The starting design is an antibody Fv modelled against a mostly helical surface of a bacterial YozE SAM-like domain-containing protein.

Target: MERDNLMHGARTALNTIPELREWAENYLKEKTRRENPAMSEEEFEQYWKYHKPEIIHSGAAEAVAAYRKRWQE

Starting design: VH: EVQLVESGGGLVKPGGSLRLSCAASGFTFKYFSMHWVRQTPEKRLEWVATIASFLDKTYFPDSVKGRFTISRDNAKNSLYLQMNSLRAEDTAVYYCAREYKDSNEHLIYAMAVWGQGTTVTVSS VL: DIVMTQTPLSLSVTPGQPASISCKSSQRLVDSDGDTWLNWYLQKPGQSPQLLIYYVSKRFSGVPDRFSGSGSGTDFTLKISRVEAEDVGVYYCMQRTDAPRTFGGGTKVEIK

Folding the sequences together gives this model.
Amino acid sequence: MERDNLMHGARTALNTIPELREWAENYLKEKTRRENPAMSEEEFEQYWKYHKPEIIHSGAAEAVAAYRKRWQE
Amino acid sequence: EVQLVESGGGLVKPGGSLRLSCAASGFTFKYFSMHWVRQTPEKRLEWVATIASFLDKTYFPDSVKGRFTISRDNAKNSLYLQMNSLRAEDTAVYYCAREYKDSNEHLIYAMAVWGQGTTVTVSS
Amino acid sequence: DIVMTQTPLSLSVTPGQPASISCKSSQRLVDSDGDTWLNWYLQKPGQSPQLLIYYVSKRFSGVPDRFSGSGSGTDFTLKISRVEAEDVGVYYCMQRTDAPRTFGGGTKVEIK
Repeated sequence: MERDNLMHGARTALNTIPELREWAENYLKEKTRRENPAMSEEEFEQYWKYHKPEIIHSGAAEAVAAYRKRWQE
Repeated sequence: EVQLVESGGGLVKPGGSLRLSCAASGFTFKYFSMHWVRQTPEKRLEWVATIASFLDKTYFPDSVKGRFTISRDNAKNSLYLQMNSLRAEDTAVYYCAREYKDSNEHLIYAMAVWGQGTTVTVSS
Repeated sequence: DIVMTQTPLSLSVTPGQPASISCKSSQRLVDSDGDTWLNWYLQKPGQSPQLLIYYVSKRFSGVPDRFSGSGSGTDFTLKISRVEAEDVGVYYCMQRTDAPRTFGGGTKVEIK
């Protein structure tokens, strides 16, 4: 219940706040790059472009939390 | 020729579990993202799961997340869907599908190859 | 989730006449790269879905040129310039511009 509410709230925020959306996409892209060090640049760009909607959907709560933490530092 | 053949469907009671399989042939299985899509008795199509070709990352809609698991065995050219805590609304024909990549830029986001489907009925 | 609304729900067409199917999305279908991932599928009686059109307007291999797709933003259309008996079935639009992937409710095409 609370986890679902946080994820729903994060997805809503990403869908309604353009600056936050752009930041979150870059954050998740950089995270995905780090998790896949063996991919060539071309392979990574194709992987990111193909999976971007799902990565953002599943990673919304993490991205919003990271954005909030950045502003505290 | 490219083929996908689903199996493992059947009748199961609410709360039960079922494992679906999809046998793939005619292509280099490990290079393709694979999907499960279901068709309800009302003929609605619903995406159910995706497993990526690299690193085997998995993605689900909220309706099945936490209940369904997708996996693959690249050595056996097989895709699986483990379905737990089944509900009446999970009753559907389940298709496996392969993404199409063939373009001048070698990437197309379309499920171009589908199996014939396997029927899951969840009923008391 | 993006809702895809298809109209009409069913369509009865005299052979050789054109047909047009509308698919409307609840949100604009443009991703951050400027791309629109909108596909059309046909499910003939007793068969699994088959891809007709991808990326709004591109015909999949082997699909006759009487099928064409168009649209942008929230409004998308599949046209069949001359309906043939083999075109009978249920047509679905599908978007994967945003997650989760979602399908329209389908449009049944029949020959009268």

H: and L: mark the binder's heavy and light chains, target residues have no prefix, and numbering is sequential along each chain. H:S33, H:H35 and CDR-H3 gather around Y50. CDR-L1 aspartates pair with K49 and K52, CDR-L3 arginines pair with E54, and CDR-H2 reaches E35 and H51. All structures and binding effects here come from computation rather than measurement. Each step changes the baseline, the best design so far.

## Step 1

Q: What does L:R96K, in CDR-L3, do?

A: Predicted affinity is far higher, and this becomes the baseline. Lysine keeps arginine's hydrogen bond to the Y50 backbone and lies against Y50, giving up P53 and the E54 salt bridge. H:H35, H:W47 and H:L55 gain packing, while H:Y109 loses its hydrogen bonds to the target backbone. The benefit may come from this wider resettling.

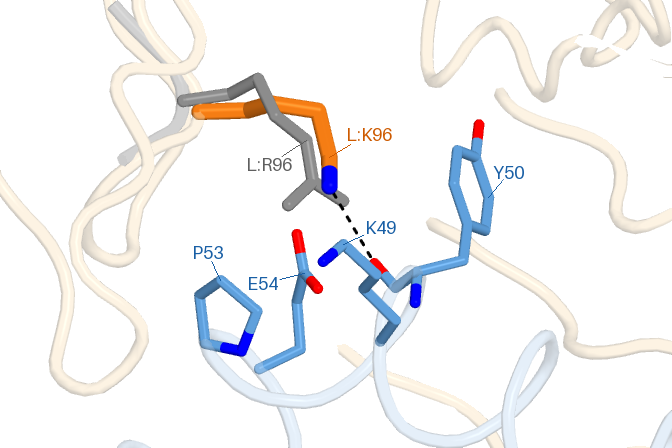
L:R96K near Y50, P53 and E54, with the old side chain gray, the new one orange and target residues blue. Dashes in these pictures mark polar contacts in a single prediction; the description keeps to bonds found in a majority of the models.

## Step 2

Q: How does H:S53F/H:K57E/H:E99V/H:L107A, across CDR-H2 and CDR-H3, fare?

A: Computed binding is about level, so the baseline stays. Phenylalanine rests on Y47 and valine maintains contact with Y50. However, the E35 salt bridge goes, as do H:F54's contact with Y47 and H:L107's faint one with Q46. Gains and losses may cancel.

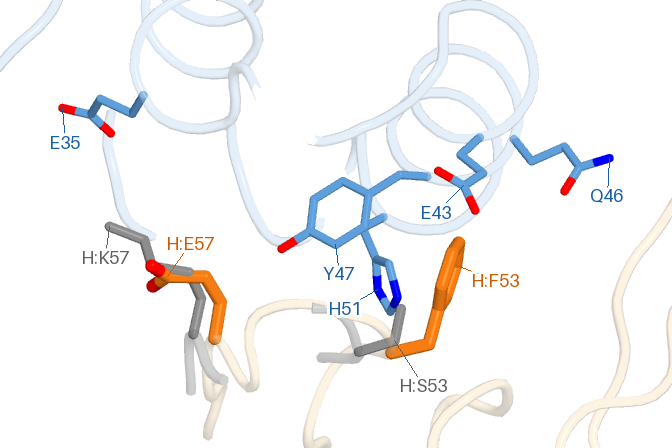
H:S53F/H:K57E near E35, Y47 and H51.

## Step 3

Q: What follows from H:E99F/H:Y109H/L:D33T/L:R101T?

A: The variant is far less likely to bind, by the model, and cannot be placed reliably. The old CDR-H3 residues lay against Y50, while L:D33 paired with K52 and L:R101 with E54. Removing both charges is a plausible cause, though no change is isolated.

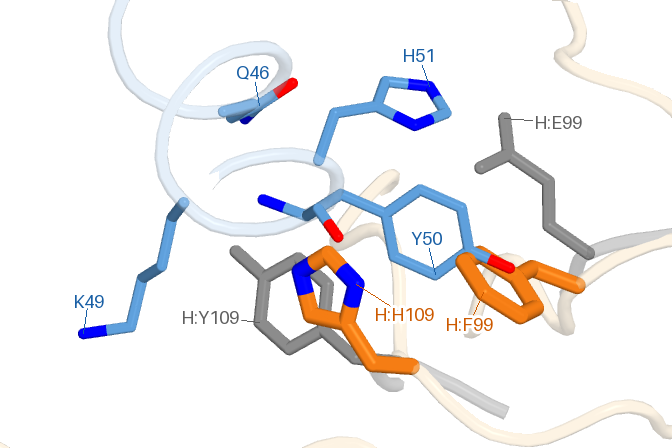
H:E99F/H:Y109H laid onto the earlier pose, near K49 and Y50.

## Step 4

Q: Does H:L55S, in CDR-H2, make a difference?

A: Predicted affinity hardly moves, and the change is not kept. Leucine leaned on E35 and N36, whereas serine's hydroxyl hydrogen-bonds to Y47, which loses its contact with H:F54. It looks like an even trade.

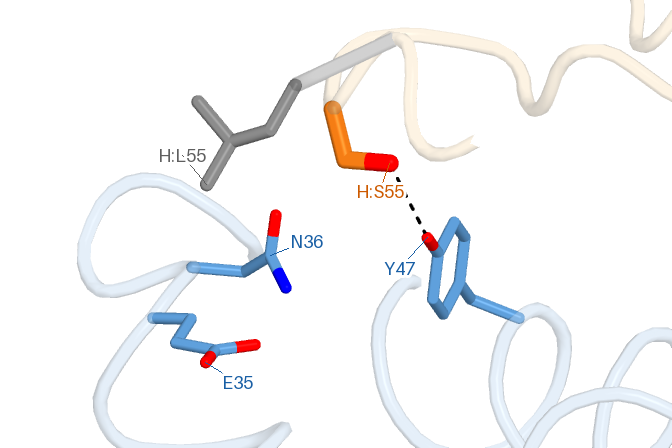
H:L55S with E35, N36 and Y47.

## Step 5

Q: What about that serine within H:L55S/L:W37Y/L:F60A/L:A99S?

A: This set comes out behind in the prediction. H:S55 again bonds to Y47, L:Y37 lies against K49 as tryptophan did, and L:S99 adds a backbone hydrogen bond to H57. Neither L:F60 nor its replacement steadily touches the target. The lost salt bridge from L:D33 to K52 may contribute, but no single change can be blamed.

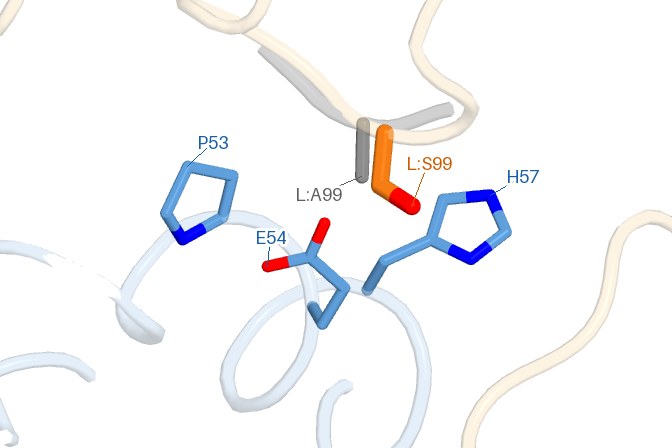
L:A99S beside P53, E54 and H57.

## Step 6

Q: Where does H:L55F/H:L107Y/L:D35E/L:R101W lead?

A: Computed binding goes down sharply, leaving no dependable pose. Aromatic rings replace leucines near N36 and Q46, the acid paired with K49 lengthens, and tryptophan cannot reproduce arginine's salt bridge to E54. Added bulk, lost charge or both could be responsible.

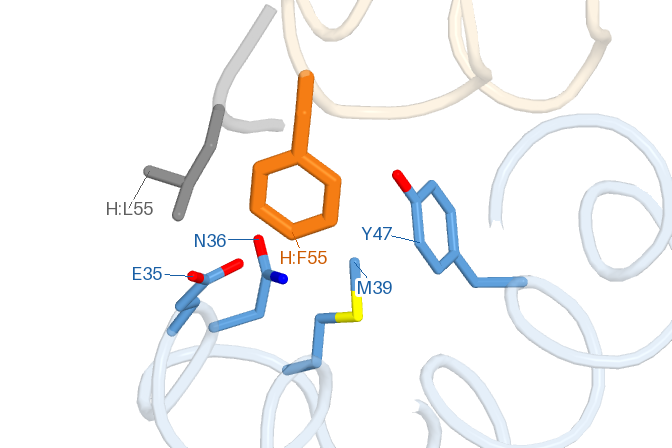
H:L55F among E35, N36, M39 and Y47.

## Step 7

Q: What happens with L:D33S alone, in CDR-L1?

A: It is predicted to bind far more weakly, and its placement becomes uncertain. Aspartate formed a salt bridge with K52. Serine is polar but neutral, which suggests that this position needs the negative charge.

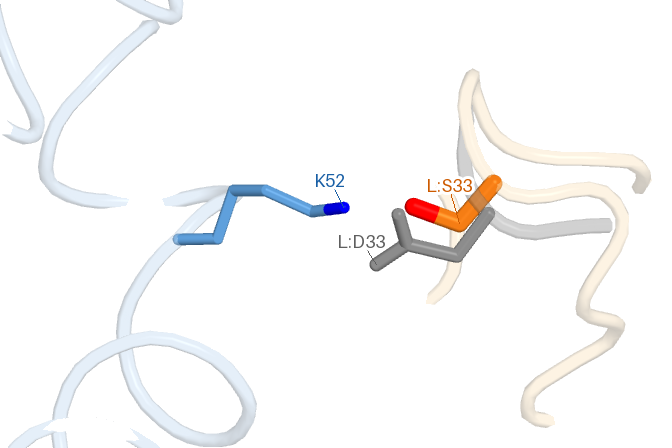
L:D33S laid onto the earlier pose, beside K52.

## Step 8

Q: How does H:L55G compare with the baseline?

A: Predicted affinity is lower. Glycine only grazes N36, where leucine covered both E35 and N36. Serine made up for that packing with a bond to Y47, so the position seems to benefit from a side chain that engages the target in either way.

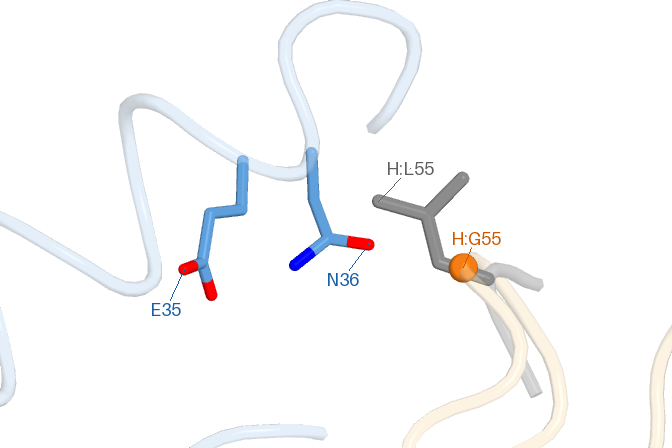
H:L55G next to E35 and N36.

## Step 9

Q: And H:K57N, in the same loop?

A: Computed binding goes down. Lysine's salt bridge with E35 gives way to a glancing contact with Y47, and H:F54 leaves Y47. The long, positive side chain probably helps, and its loss in step 2 may have been offset by the accompanying changes.

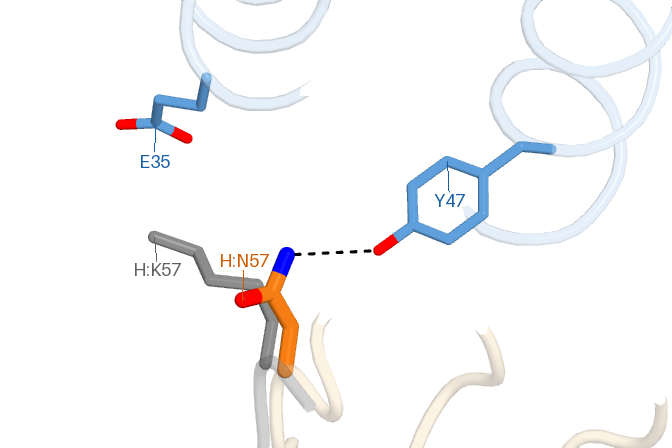
H:K57N with E35 and Y47.

## Step 10

Q: What is the effect of H:A52I, also in CDR-H2?

A: The design falls far behind in the prediction. Isoleucine touches Y47 and H51 just as alanine did, but H:S33 loses its hydrogen bond to H51, and H:H35 loses both its bond and its packing with Y50. The branched side chain probably wedges the surfaces apart.

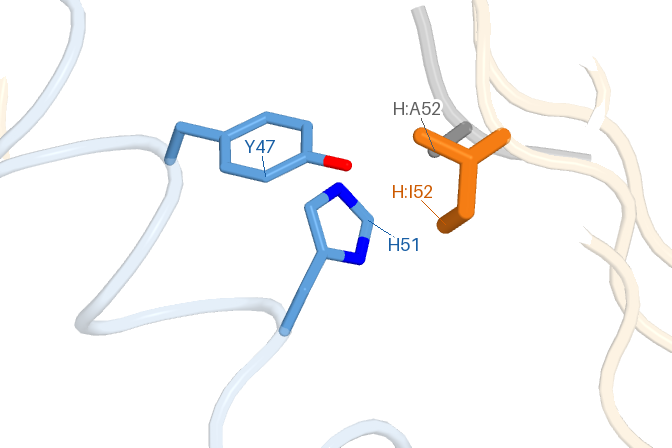
H:A52I beside Y47 and H51.

## Step 11

Q: How does the model respond to L:A99R, in CDR-L3?

A: It rates binding as much less likely and finds no convincing arrangement. Alanine sat against P53, E54 and H57 on a target helix. Arginine could in principle pair with E54, but there appears to be too little room.

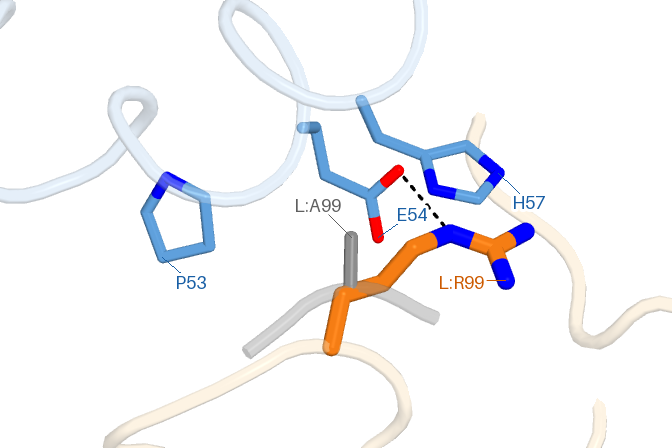
L:A99R near P53, E54 and H57.

## Step 12

Q: What comes of H:E99P, in CDR-H3?

A: The variant is predicted to bind more tightly and becomes the baseline. Both residues lie against Y50, so the contacts do not explain the gain. Proline may stiffen the loop in a useful shape, or suit the aromatic ring better than a charged group does.

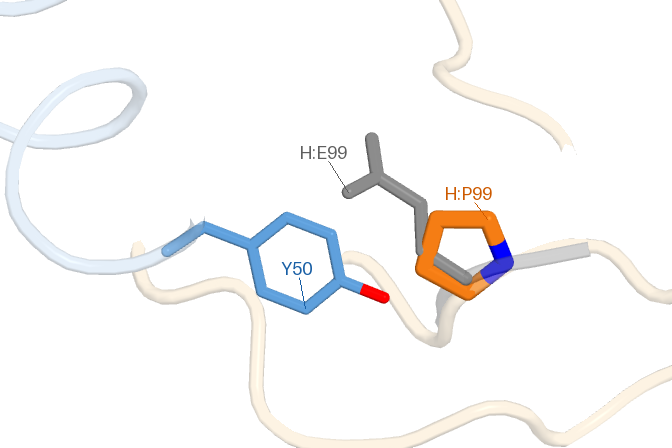
H:E99P next to Y50.

## Step 13

Q: What does H:T50K do in CDR-H2?

A: Predicted affinity drops steeply, with no trustworthy pose. Threonine only brushed H51. A long, charged lysine may be hard to accommodate there, so even a lightly contacting position can be constrained.

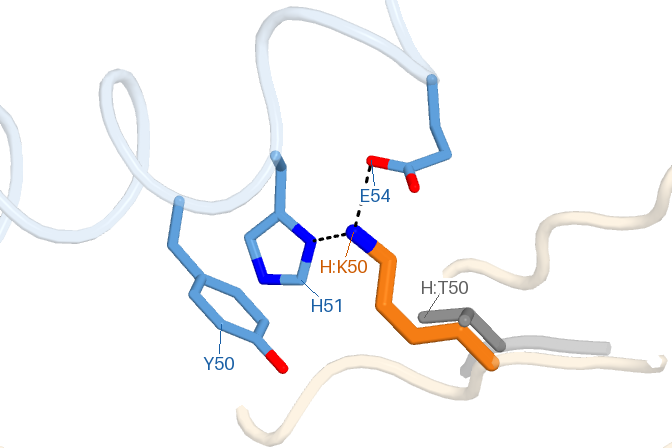
H:T50K with target residues Y50, H51 and E54.

## Step 14

Q: How does L:A99S behave by itself?

A: It roughly ties in the prediction, and alanine stays. Serine keeps the contacts with P53, E54 and H57, although H:Y59 leaves S58. Small size seems to be what matters. With both serines neutral singly, step 5's decline may trace to L:W37Y, L:F60A or the combination.

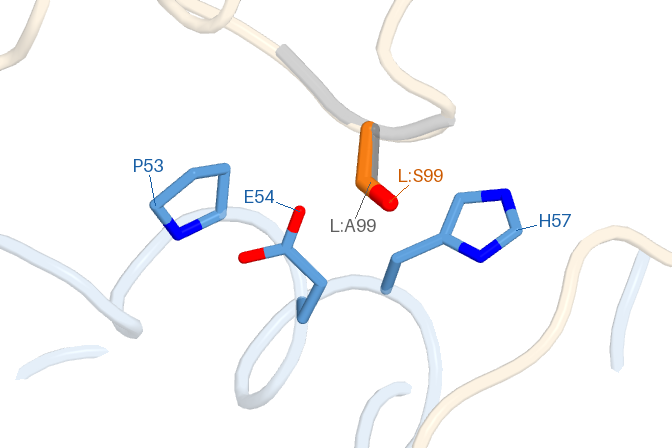
L:A99S with P53, E54 and H57.

## Step 15

Q: What about L:D31S, in CDR-L1?

A: Computed binding goes down a long way, and no reliable complex emerges. In the baseline, this aspartate forms a salt bridge with K52. Together with step 7, the result suggests that K52 favors a cluster of negative charge.

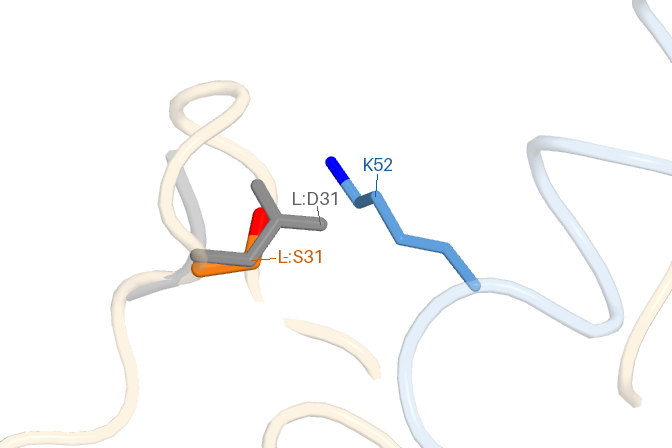
L:D31S laid onto the earlier pose, near K52.

## Step 16

Q: How does H:L55S/H:E105G/H:Y109P/L:K96R turn out?

A: It comes out ahead in the prediction, and all four changes enter the baseline. H:P109 rests on Y50, which tyrosine had only skimmed, and H:S55 trades E35 and N36 for packing and a hydrogen bond with Y47. L:R96 keeps the Y50 backbone bond and regains P53 and the E54 salt bridge. Neither H:E105 nor its replacement makes steady contact. Elsewhere, H:S33 gains packing with Y50 and L:P100 with H57, while L:D31 loses its K52 bridge and L:R101 its Y50 bond.

No change can take sole credit. Lysine was strongly favored in step 1, so arginine may suit the new surroundings or simply be carried by the other changes.

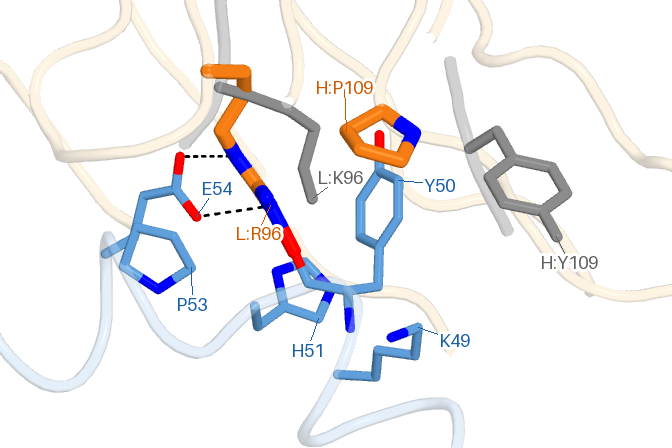
H:Y109P/L:K96R around Y50, P53 and E54.

## Step 17

Q: What results from H:H35F/H:K57Y/H:Y59M/L:R96L?

A: Predicted affinity is far lower, and the model cannot settle on a pose. The changes remove side chains that hydrogen-bonded to Y50 and formed salt bridges with E35 and E54, along with the ring lying on E54 and I55. Losing so much polar pairing at once is the likely cause.

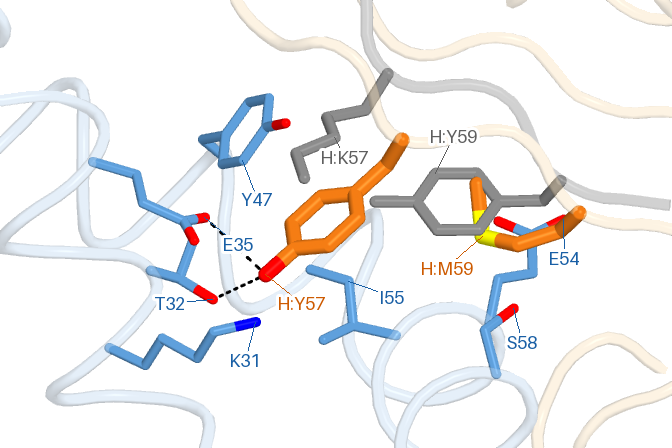
H:K57Y/H:Y59M near E35, Y47, E54 and I55.

## What the target wants

The best design overall comes from step 16 and is predicted to bind far more tightly than the start. It carries H:L55S/H:E99P/H:E105G/H:Y109P, with L:R96 as it began.

Final design: VH: EVQLVESGGGLVKPGGSLRLSCAASGFTFKYFSMHWVRQTPEKRLEWVATIASFSDKTYFPDSVKGRFTISRDNAKNSLYLQMNSLRAEDTAVYYCARPYKDSNGHLIPAMAVWGQGTTVTVSS VL: DIVMTQTPLSLSVTPGQPASISCKSSQRLVDSDGDTWLNWYLQKPGQSPQLLIYYVSKRFSGVPDRFSGSGSGTDFTLKISRVEAEDVGVYYCMQRTDAPRTFGGGTKVEIK

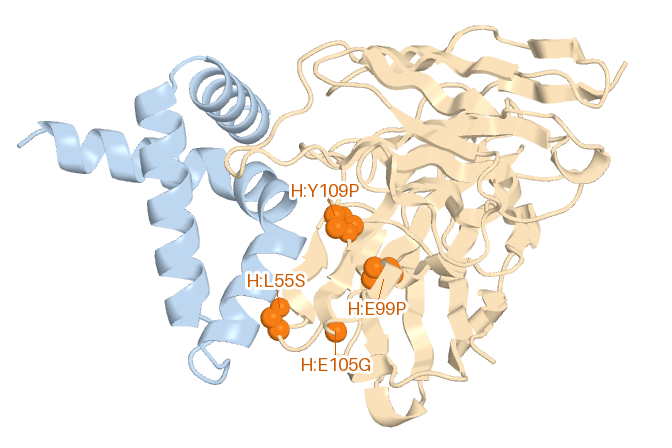
The final complex, with the target pale blue, the binder pale orange and side chains that differ from the start as orange spheres.

The predictions favor a close fit around Y50, with a hydrogen bond from H:H35 and packing from H:S33, H:P99, H:L107 and H:P109. Of the two prolines, only H:P99 is tested alone. Around this center they favor complementary charges: aspartates at L:31, L:33 and L:35 toward K52 and K49, lysine at H:57 toward E35, and arginine at L:101 toward E54. L:96 suits a basic side chain that reaches the Y50 backbone.

Small residues are preferred where the binder meets the helices closely, with alanine at H:52 and alanine or serine at L:99. H:55 accepts leucine or serine. The predictions argue against glycine at H:55, lysine at H:50, bulk at H:52 or L:99, and neutralizing the aspartates that face K52.